Minibinder replacements against a Bacteroidota aspartic protease

The target was a TIGR02281 family clan AA aspartic protease from Bacteroidota, possibly a single domain of the full protein.

Target sequence: MQERWEASRTESVQVQRAGGSNILKMREERGTYYVPITINGIPMEFIFDTGASIISISAAEAIFLMRQGKLLESDILGTSYFSDATGTISEGTRINLREVQIGNKKLTNVEASVVHNMEAPLLLGQSALNRFGKVTIDYRNNQLTLE

The starting design was a helical minibinder of 94 residues: SEEEGDFRIILRILIRIFEKLKKKFKKFEFMDEEERKEFEKLSKEIEEVIKILQKEEGVDFREDDMDKLDKALEILKKMQKLVKKMKKKRRKKR

Modelled complex:
Amino acid sequence: MQERWEASRTESVQVQRAGGSNILKMREERGTYYVPITINGIPMEFIFDTGASIISISAAEAIFLMRQGKLLESDILGTSYFSDATGTISEGTRINLREVQIGNKKLTNVEASVVHNMEAPLLLGQSALNRFGKVTIDYRNNQLTLE
Amino acid sequence: SEEEGDFRIILRILIRIFEKLKKKFKKFEFMDEEERKEFEKLSKEIEEVIKILQKEEGVDFREDDMDKLDKALEILKKMQKLVKKMKKKRRKKR
Repeated sequence: MQERWEASRTESVQVQRAGGSNILKMREERGTYYVPITINGIPMEFIFDTGASIISISAAEAIFLMRQGKLLESDILGTSYFSDATGTISEGTRINLREVQIGNKKLTNVEASVVHNMEAPLLLGQSALNRFGKVTIDYRNNQLTLE
Repeated sequence: SEEEGDFRIILRILIRIFEKLKKKFKKFEFMDEEERKEFEKLSKEIEEVIKILQKEEGVDFREDDMDKLDKALEILKKMQKLVKKMKKKRRKKR
């Protein structure tokens, strides 16, 4: 198992292959699962949250993306309201993420929200997750499979 | 055009956050004079940054304008900490 897992990870990191499995290692910390994803070419770490309706980021990340030239004014779509896993409704600014890479899969034009709260967590929600047919969690190995 | 980066939407987001923090802090403004003075100081600081950014021409944002947005963000973080601190004080004291 250890050798197959390492070989699979090495293969997906080096060259993306059509039809290959999209398996990621999640980082677990006190019951919270973090997923590495790349937003417009910028690597980040998001909380895996199937209860969130949308990818969410804070104003700090929005400014960082703009500074890097990775979030343009044309990507800003207007005000929106969204819910998290607790059912809390938050005000945000809806944005378009041109490219979201999760493992070996690249998604284009993924909706996200910049939360109008100074300390909003980075959430990987349904706006990205529902672009896959199957979402499988292996809690024994902290693995996320996206098909 | 839209692709040239009018960052006024980000500034509007920060202004909305600032206005919400001012409204929240008003409920506590007479509880602690030291914290009230600090909040007023931070408010004046961010108002100056906002004023400068509001005078920029639409598509003429530069790297130092992004630095000013970061400064505004840092001031807002300090203001939010003060609001949280005052909420805790009110809960413990009646």

The site on the target included a helical face bearing A59, A62, I63, M66 and R67, with E73 and I76 nearby, strand residues E91, T93 and V114, and a loop from H116 to E119. The binder met it mainly with its first and third helices. All structures and outcomes were computed, and none was measured experimentally. Each mutant was compared with the baseline, the best design up to that point.

I10A shortened a first-helix side chain that lay against the target's A62, I63 and M66. The modelled interface deteriorated, and the mutant was dropped. No reliable binding pose emerged, probably because a methyl group could not cover the hydrophobic patch that isoleucine had filled.

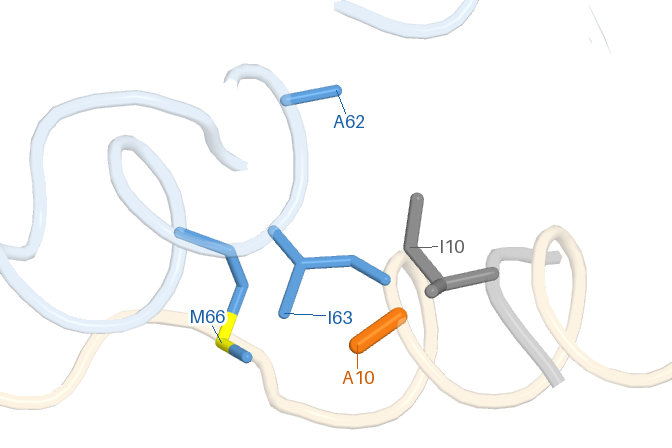
I10A beside target A62, I63 and M66, with the old side chain gray, the new one orange and target residues blue. In every panel, a dashed line is a polar contact in that particular model; the text counts only contacts that most of the models share.

D6Y replaced an aspartate that rested against the target's E73, placing two negative charges together. The mutant was a poorer predicted binder and was not kept. The tyrosine lay on target M66, and binder Q80 gained a hydrogen bond to the backbone of target M118. These seemingly favorable changes did not explain the loss.

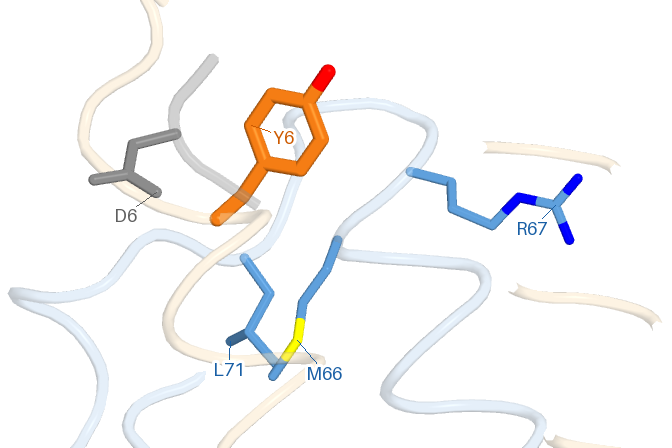
D6Y with target M66, R67 and L71, the old binder superimposed on the new pose.

L73E+K77S altered the third helix, where the leucine had touched target A60, I63 and M118 and the lysine had touched M118. The pair was predicted to boost binding and became the baseline. In a shifted pose, the new glutamate still contacted I63 and M118 and also formed a salt bridge with target R67, while the serine only grazed M118. Binder D67 lost its own bridge to R67, but binder Q80 gained hydrogen bonds to target N117 and the M118 backbone. The new charge pairing plausibly helped, although either replacement could have contributed.

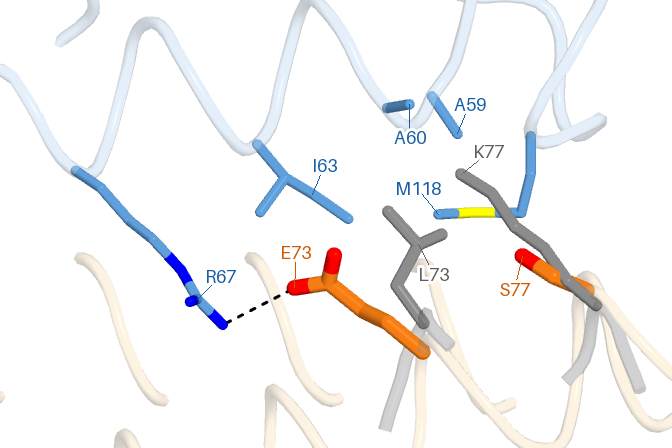
L73E+K77S with target A59, A60, I63, R67 and M118.

I17T put a smaller, polar side chain in place of an isoleucine that contacted target H116 and M118. The modelled interface improved, and the replacement was carried forward. Threonine kept both partners and added target N117. Binder I13, L14 and K20 picked up contacts with target A59, I63 and H116, respectively, though binder Q80 lost its hydrogen bond to N117. A compact residue may have suited this partly polar loop and let the helix settle closer.

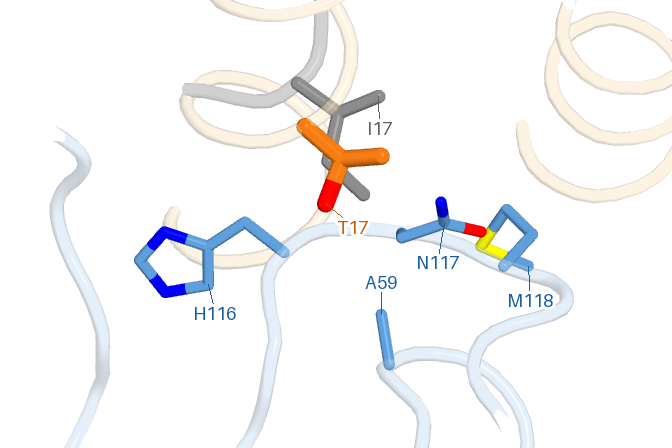
I17T with target A59, H116, N117 and M118.

In I9E+L14D+D70A+S77E, the original isoleucine had touched target M66, E73 and I76, the leucine I63, the aspartate R67 through a salt bridge, and the serine, faintly, M118 and E119. This was a far poorer predicted binder and was discarded. The model could not place it with confidence. Bringing carboxylates to hydrophobic surface while removing a salt bridge was probably costly, but no single replacement could be blamed.

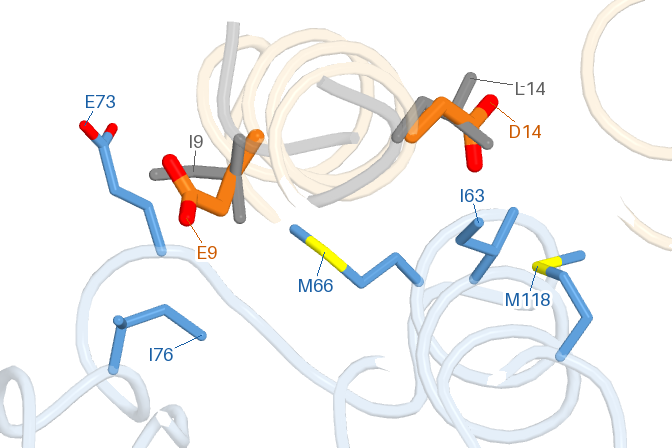
I9E and L14D with target I63, M66, E73, I76 and M118, the mutant superimposed on the earlier pose.

R16K exchanged one positive residue for another where the arginine bridged to target E91 and leaned on H116. It was predicted to be beneficial and joined the baseline. Lysine made the same contacts, so these offered no explanation. Nearby, binder I13 gained target M66 and T93, and binder I9 traded target I76 for L72, suggesting a small reseating of the helix.

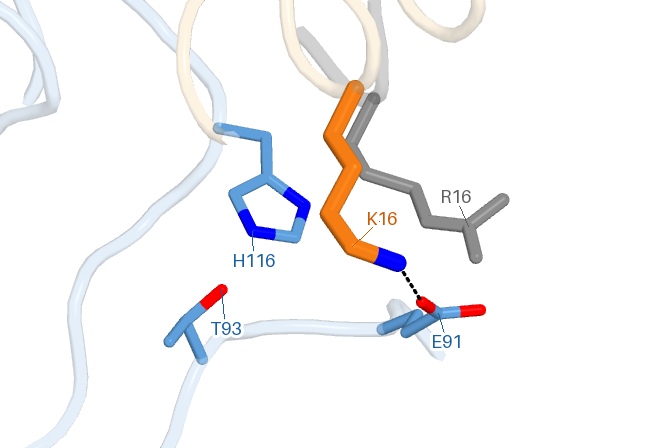
R16K with target E91, T93 and H116.

M66D changed the binder's own M66, which by then only brushed target R67. The replacement was predicted to diminish binding and was set aside. The aspartate formed both a salt bridge and a backbone hydrogen bond with R67, yet binder I13 lost target M66 and T93, and binder I9 slipped from L72 back to I76. The added polar contacts may have come at the expense of first-helix packing.

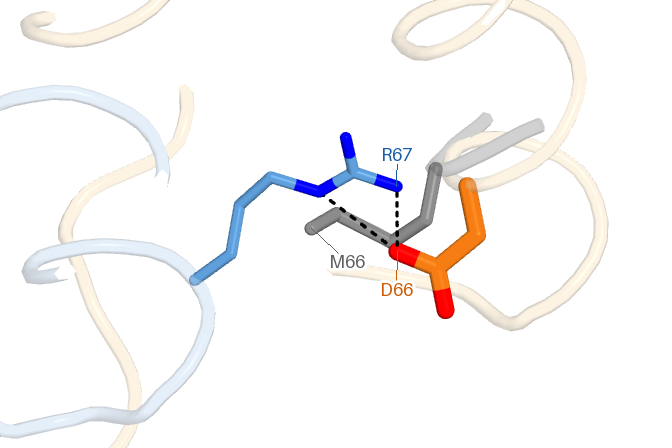
Binder M66D with target R67, the old binder superimposed on the new pose.

E73M replaced the binder glutamate that lay on target I63 and M118 and paired with R67. The modelled interface deteriorated sharply, so the glutamate stayed. Methionine touched target A60, I63 and M118, just as the original leucine had, but could form no salt bridge. Binder R8 also lost its bridge to target E73. Together with the earlier gain from L73E+K77S, this suggested that the position needed a negative charge more than extra hydrophobic contact.

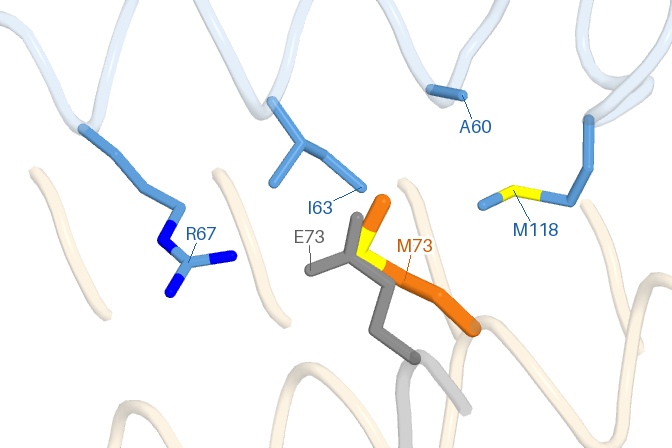
Binder E73M with target A60, I63, R67 and M118.

I13S placed a small hydroxyl-bearing residue where isoleucine had nestled among target A59, I63, M66 and T93. It was predicted to be strongly deleterious and was not retained. No dependable pose was found. Serine presumably left a largely nonpolar hollow unfilled, with little to satisfy its hydroxyl group.

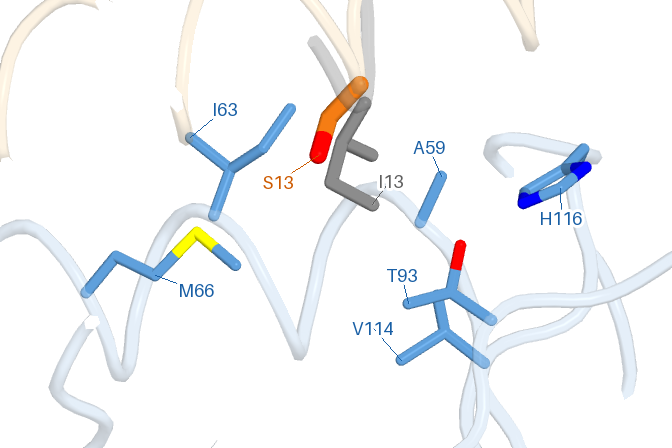
I13S with target A59, I63, M66, T93, V114 and H116, the mutant superimposed on the earlier pose.

I10P+S77Q changed an isoleucine resting on target I63 and M66 and a serine at the fringe of M118. The result was a poorer predicted binder, and the baseline stood. Proline contacted I63, M66 and R67, and glutamine reached M118, but binder L14 and T17 lost target I63 and N117, respectively. Proline lacks a backbone amide hydrogen and may have distorted the helix, although its effect was not separated from the glutamine's.

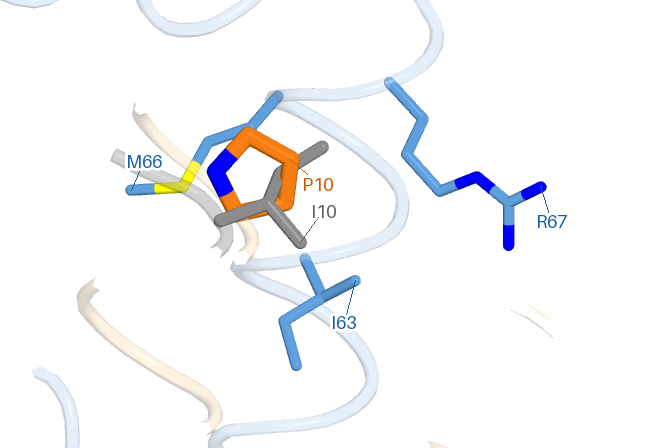
I10P with target I63, M66 and R67.

I9L changed the branching of a side chain touching target M66, L72 and E73. It was predicted to be neutral and was not adopted at this stage. Leucine kept those partners and added I76, while binder R12 took over the salt bridge to target E73 from R8. Either aliphatic shape apparently fitted here.

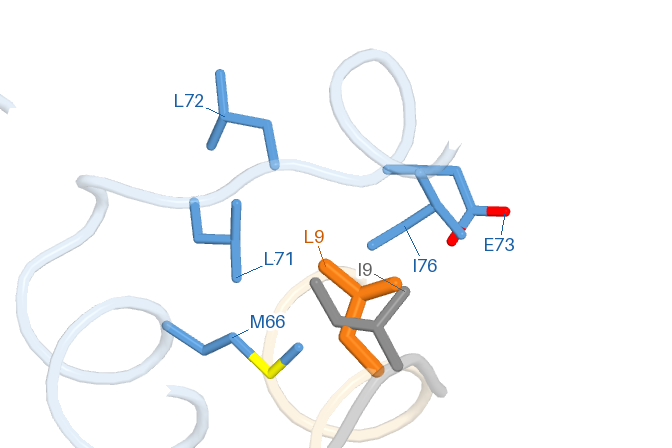
I9L with target M66, L71, L72, E73 and I76.

L76Q substituted an amide for the third-helix leucine lying against target M118. This was predicted to diminish binding greatly, and the leucine was retained. Glutamine scarcely reached M118, and on the first helix binder I9 lost target L72 while I13 lost M66 and T93. The leucine seemed to provide a nonpolar partner for M118 and perhaps to support the placement of both helices.

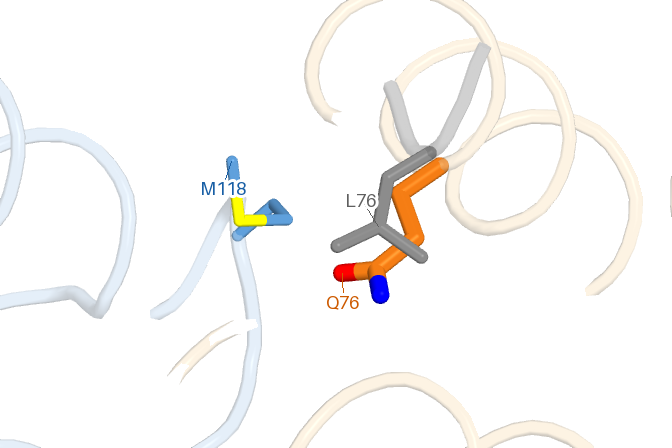
Binder L76Q with target M118.

I13T+K16H+K24L+D70W involved the isoleucine among target A59, I63, M66 and T93, the lysine contacting E91 and H116, another lysine just within reach of N117, and the aspartate paired with R67. The modelled interface deteriorated severely, and all were left behind. The mutant had no credible pose. A small polar residue at binder position 13 recalled I13S, but the loss of charged partners for E91 and R67 could also have mattered.

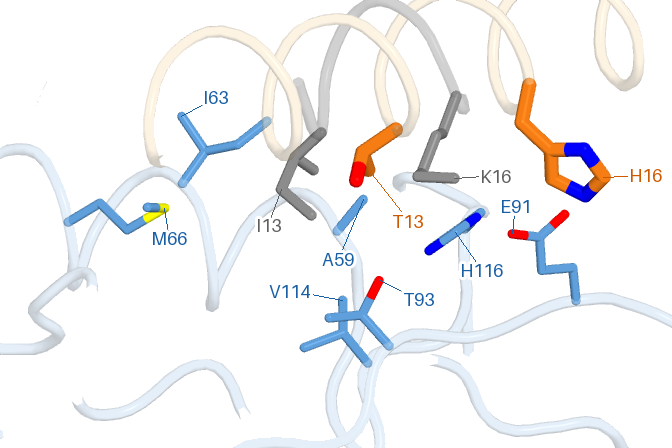
I13T and K16H with target A59, I63, M66, E91, T93, V114 and H116.

L76E returned to the binder leucine beside target M118, this time with a charge. It was predicted to be deleterious, though less so than glutamine, and was not kept. Glutamate maintained contact with M118, but the first helix lost the same contacts as in L76Q. Both results pointed to a preference for leucine over a polar residue.

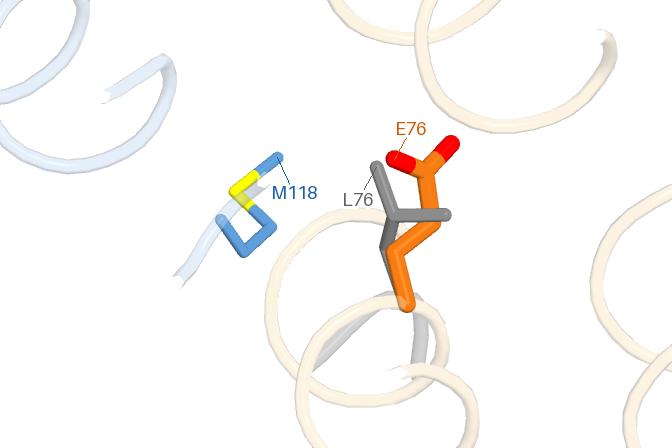
Binder L76E with target M118.

I9L+I13A+K20L+D70E covered the isoleucine by target M66, L72 and E73, the isoleucine in the hollow by A59 and I63, a lysine on H116, and the aspartate bridging to R67. The combination was a much poorer predicted binder and was abandoned. Both new leucines preserved their predecessors' contacts. Alanine, however, touched only I63 and M66, losing A59 and T93, and the glutamate made only glancing contact with R67. Since I9L alone had been neutral, the underfilled hollow and the missing salt bridge were the likelier causes.

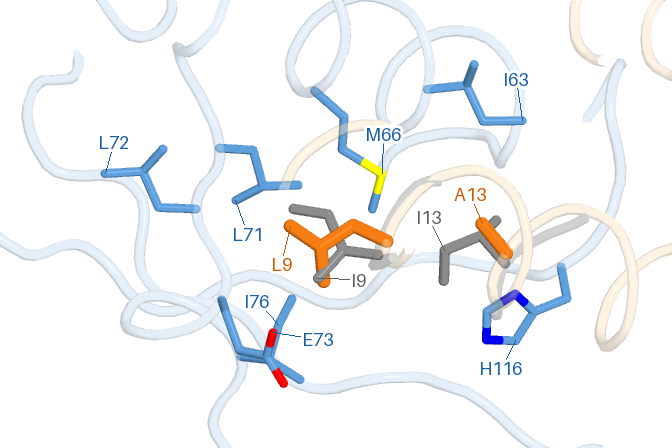
I9L and I13A with target I63, M66, L71, L72, E73, I76 and H116.

D6G+I9L+I13L+L14I reworked the first helix. The aspartate had skimmed target M66, binder I9 had touched M66, L72 and E73, I13 had touched A59, I63, M66 and T93, and L14 had touched I63. The set was predicted to boost binding and became the baseline. Binder L13 exchanged T93 for V114, L9 added I76, and R12 replaced R8 as the partner of target E73. The glycine made no lasting contact, and I14 only brushed I63. Unlike serine, threonine or alanine, leucine preserved hydrophobic bulk at position 13 and may have fitted better than isoleucine, but the gain could be assigned only to the whole set.

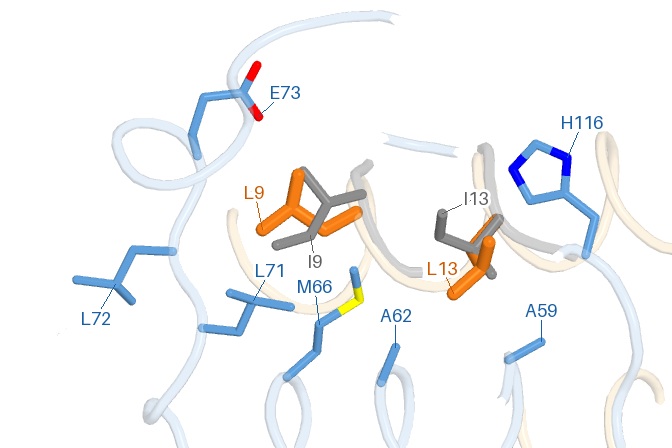
I13L and I9L with target A59, A62, M66, L71, L72, E73 and H116.

K16E+M66F+L76W+K81R replaced a lysine on target H116, a methionine at the edge of R67, the leucine on M118, and a lysine marginally near E119. It was predicted to be highly deleterious and was rejected. Tryptophan spread over N117 and M118, while the other new residues kept similar contacts. Binder Q80 lost its packing against M118 and its hydrogen bonds to N117 and the M118 backbone. The bulky ring may have crowded it out, though the charge reversal at position 16, near target E91, was another possible cause.

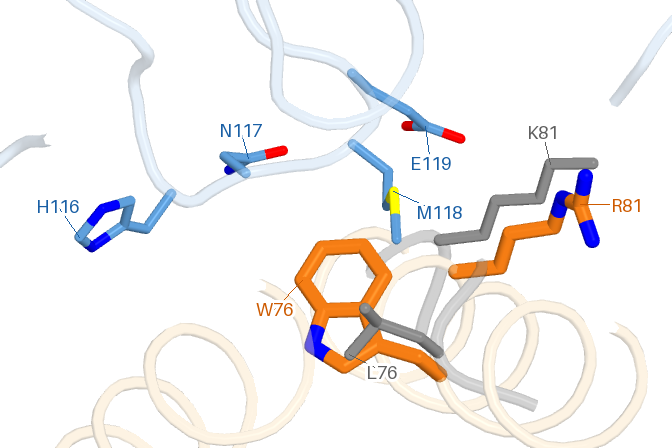
L76W and K81R with target H116, N117, M118 and E119.

The best design overall was therefore the baseline carrying D6G+I9L+I13L+L14I+R16K+I17T+L73E+K77S. It was a far better predicted binder than the starting design, with a confidently modelled interface.

Final sequence: SEEEGGFRLILRLIIKTFEKLKKKFKKFEFMDEEERKEFEKLSKEIEEVIKILQKEEGVDFREDDMDKLDKAEEILSKMQKLVKKMKKKRRKKR

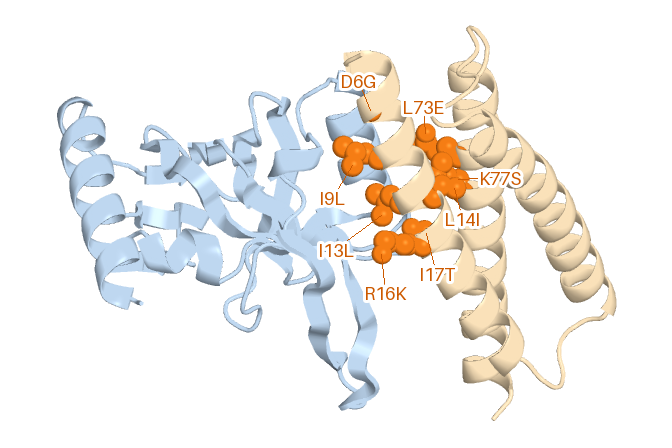
The final complex, with the target pale blue, the binder pale orange and side chains that differ from the start as orange spheres.

The predictions favored full-sized aliphatic residues at binder positions 9, 10 and 13, covering the target's A59, I63, M66, L72, I76 and V114. Along target H116 to M118, they preferred lysine to arginine at position 16 and threonine to isoleucine at 17. On the third helix, they favored glutamate at 73 for target R67 and leucine at 76 for target M118. The best model also kept binder Q80 hydrogen-bonded to the target loop, and salt bridges from binder R12, D70 and K84 to target E73, R67 and E119, respectively, though none of these was tested alone. The choices to avoid, as modelled, were small residues at binder positions 10 and 13, polar residues at 76 and a hydrophobic residue at 73, with proline at 10 and tryptophan at 76 also suspect. An added salt bridge was no guarantee of better predicted binding when hydrophobic packing was lost elsewhere.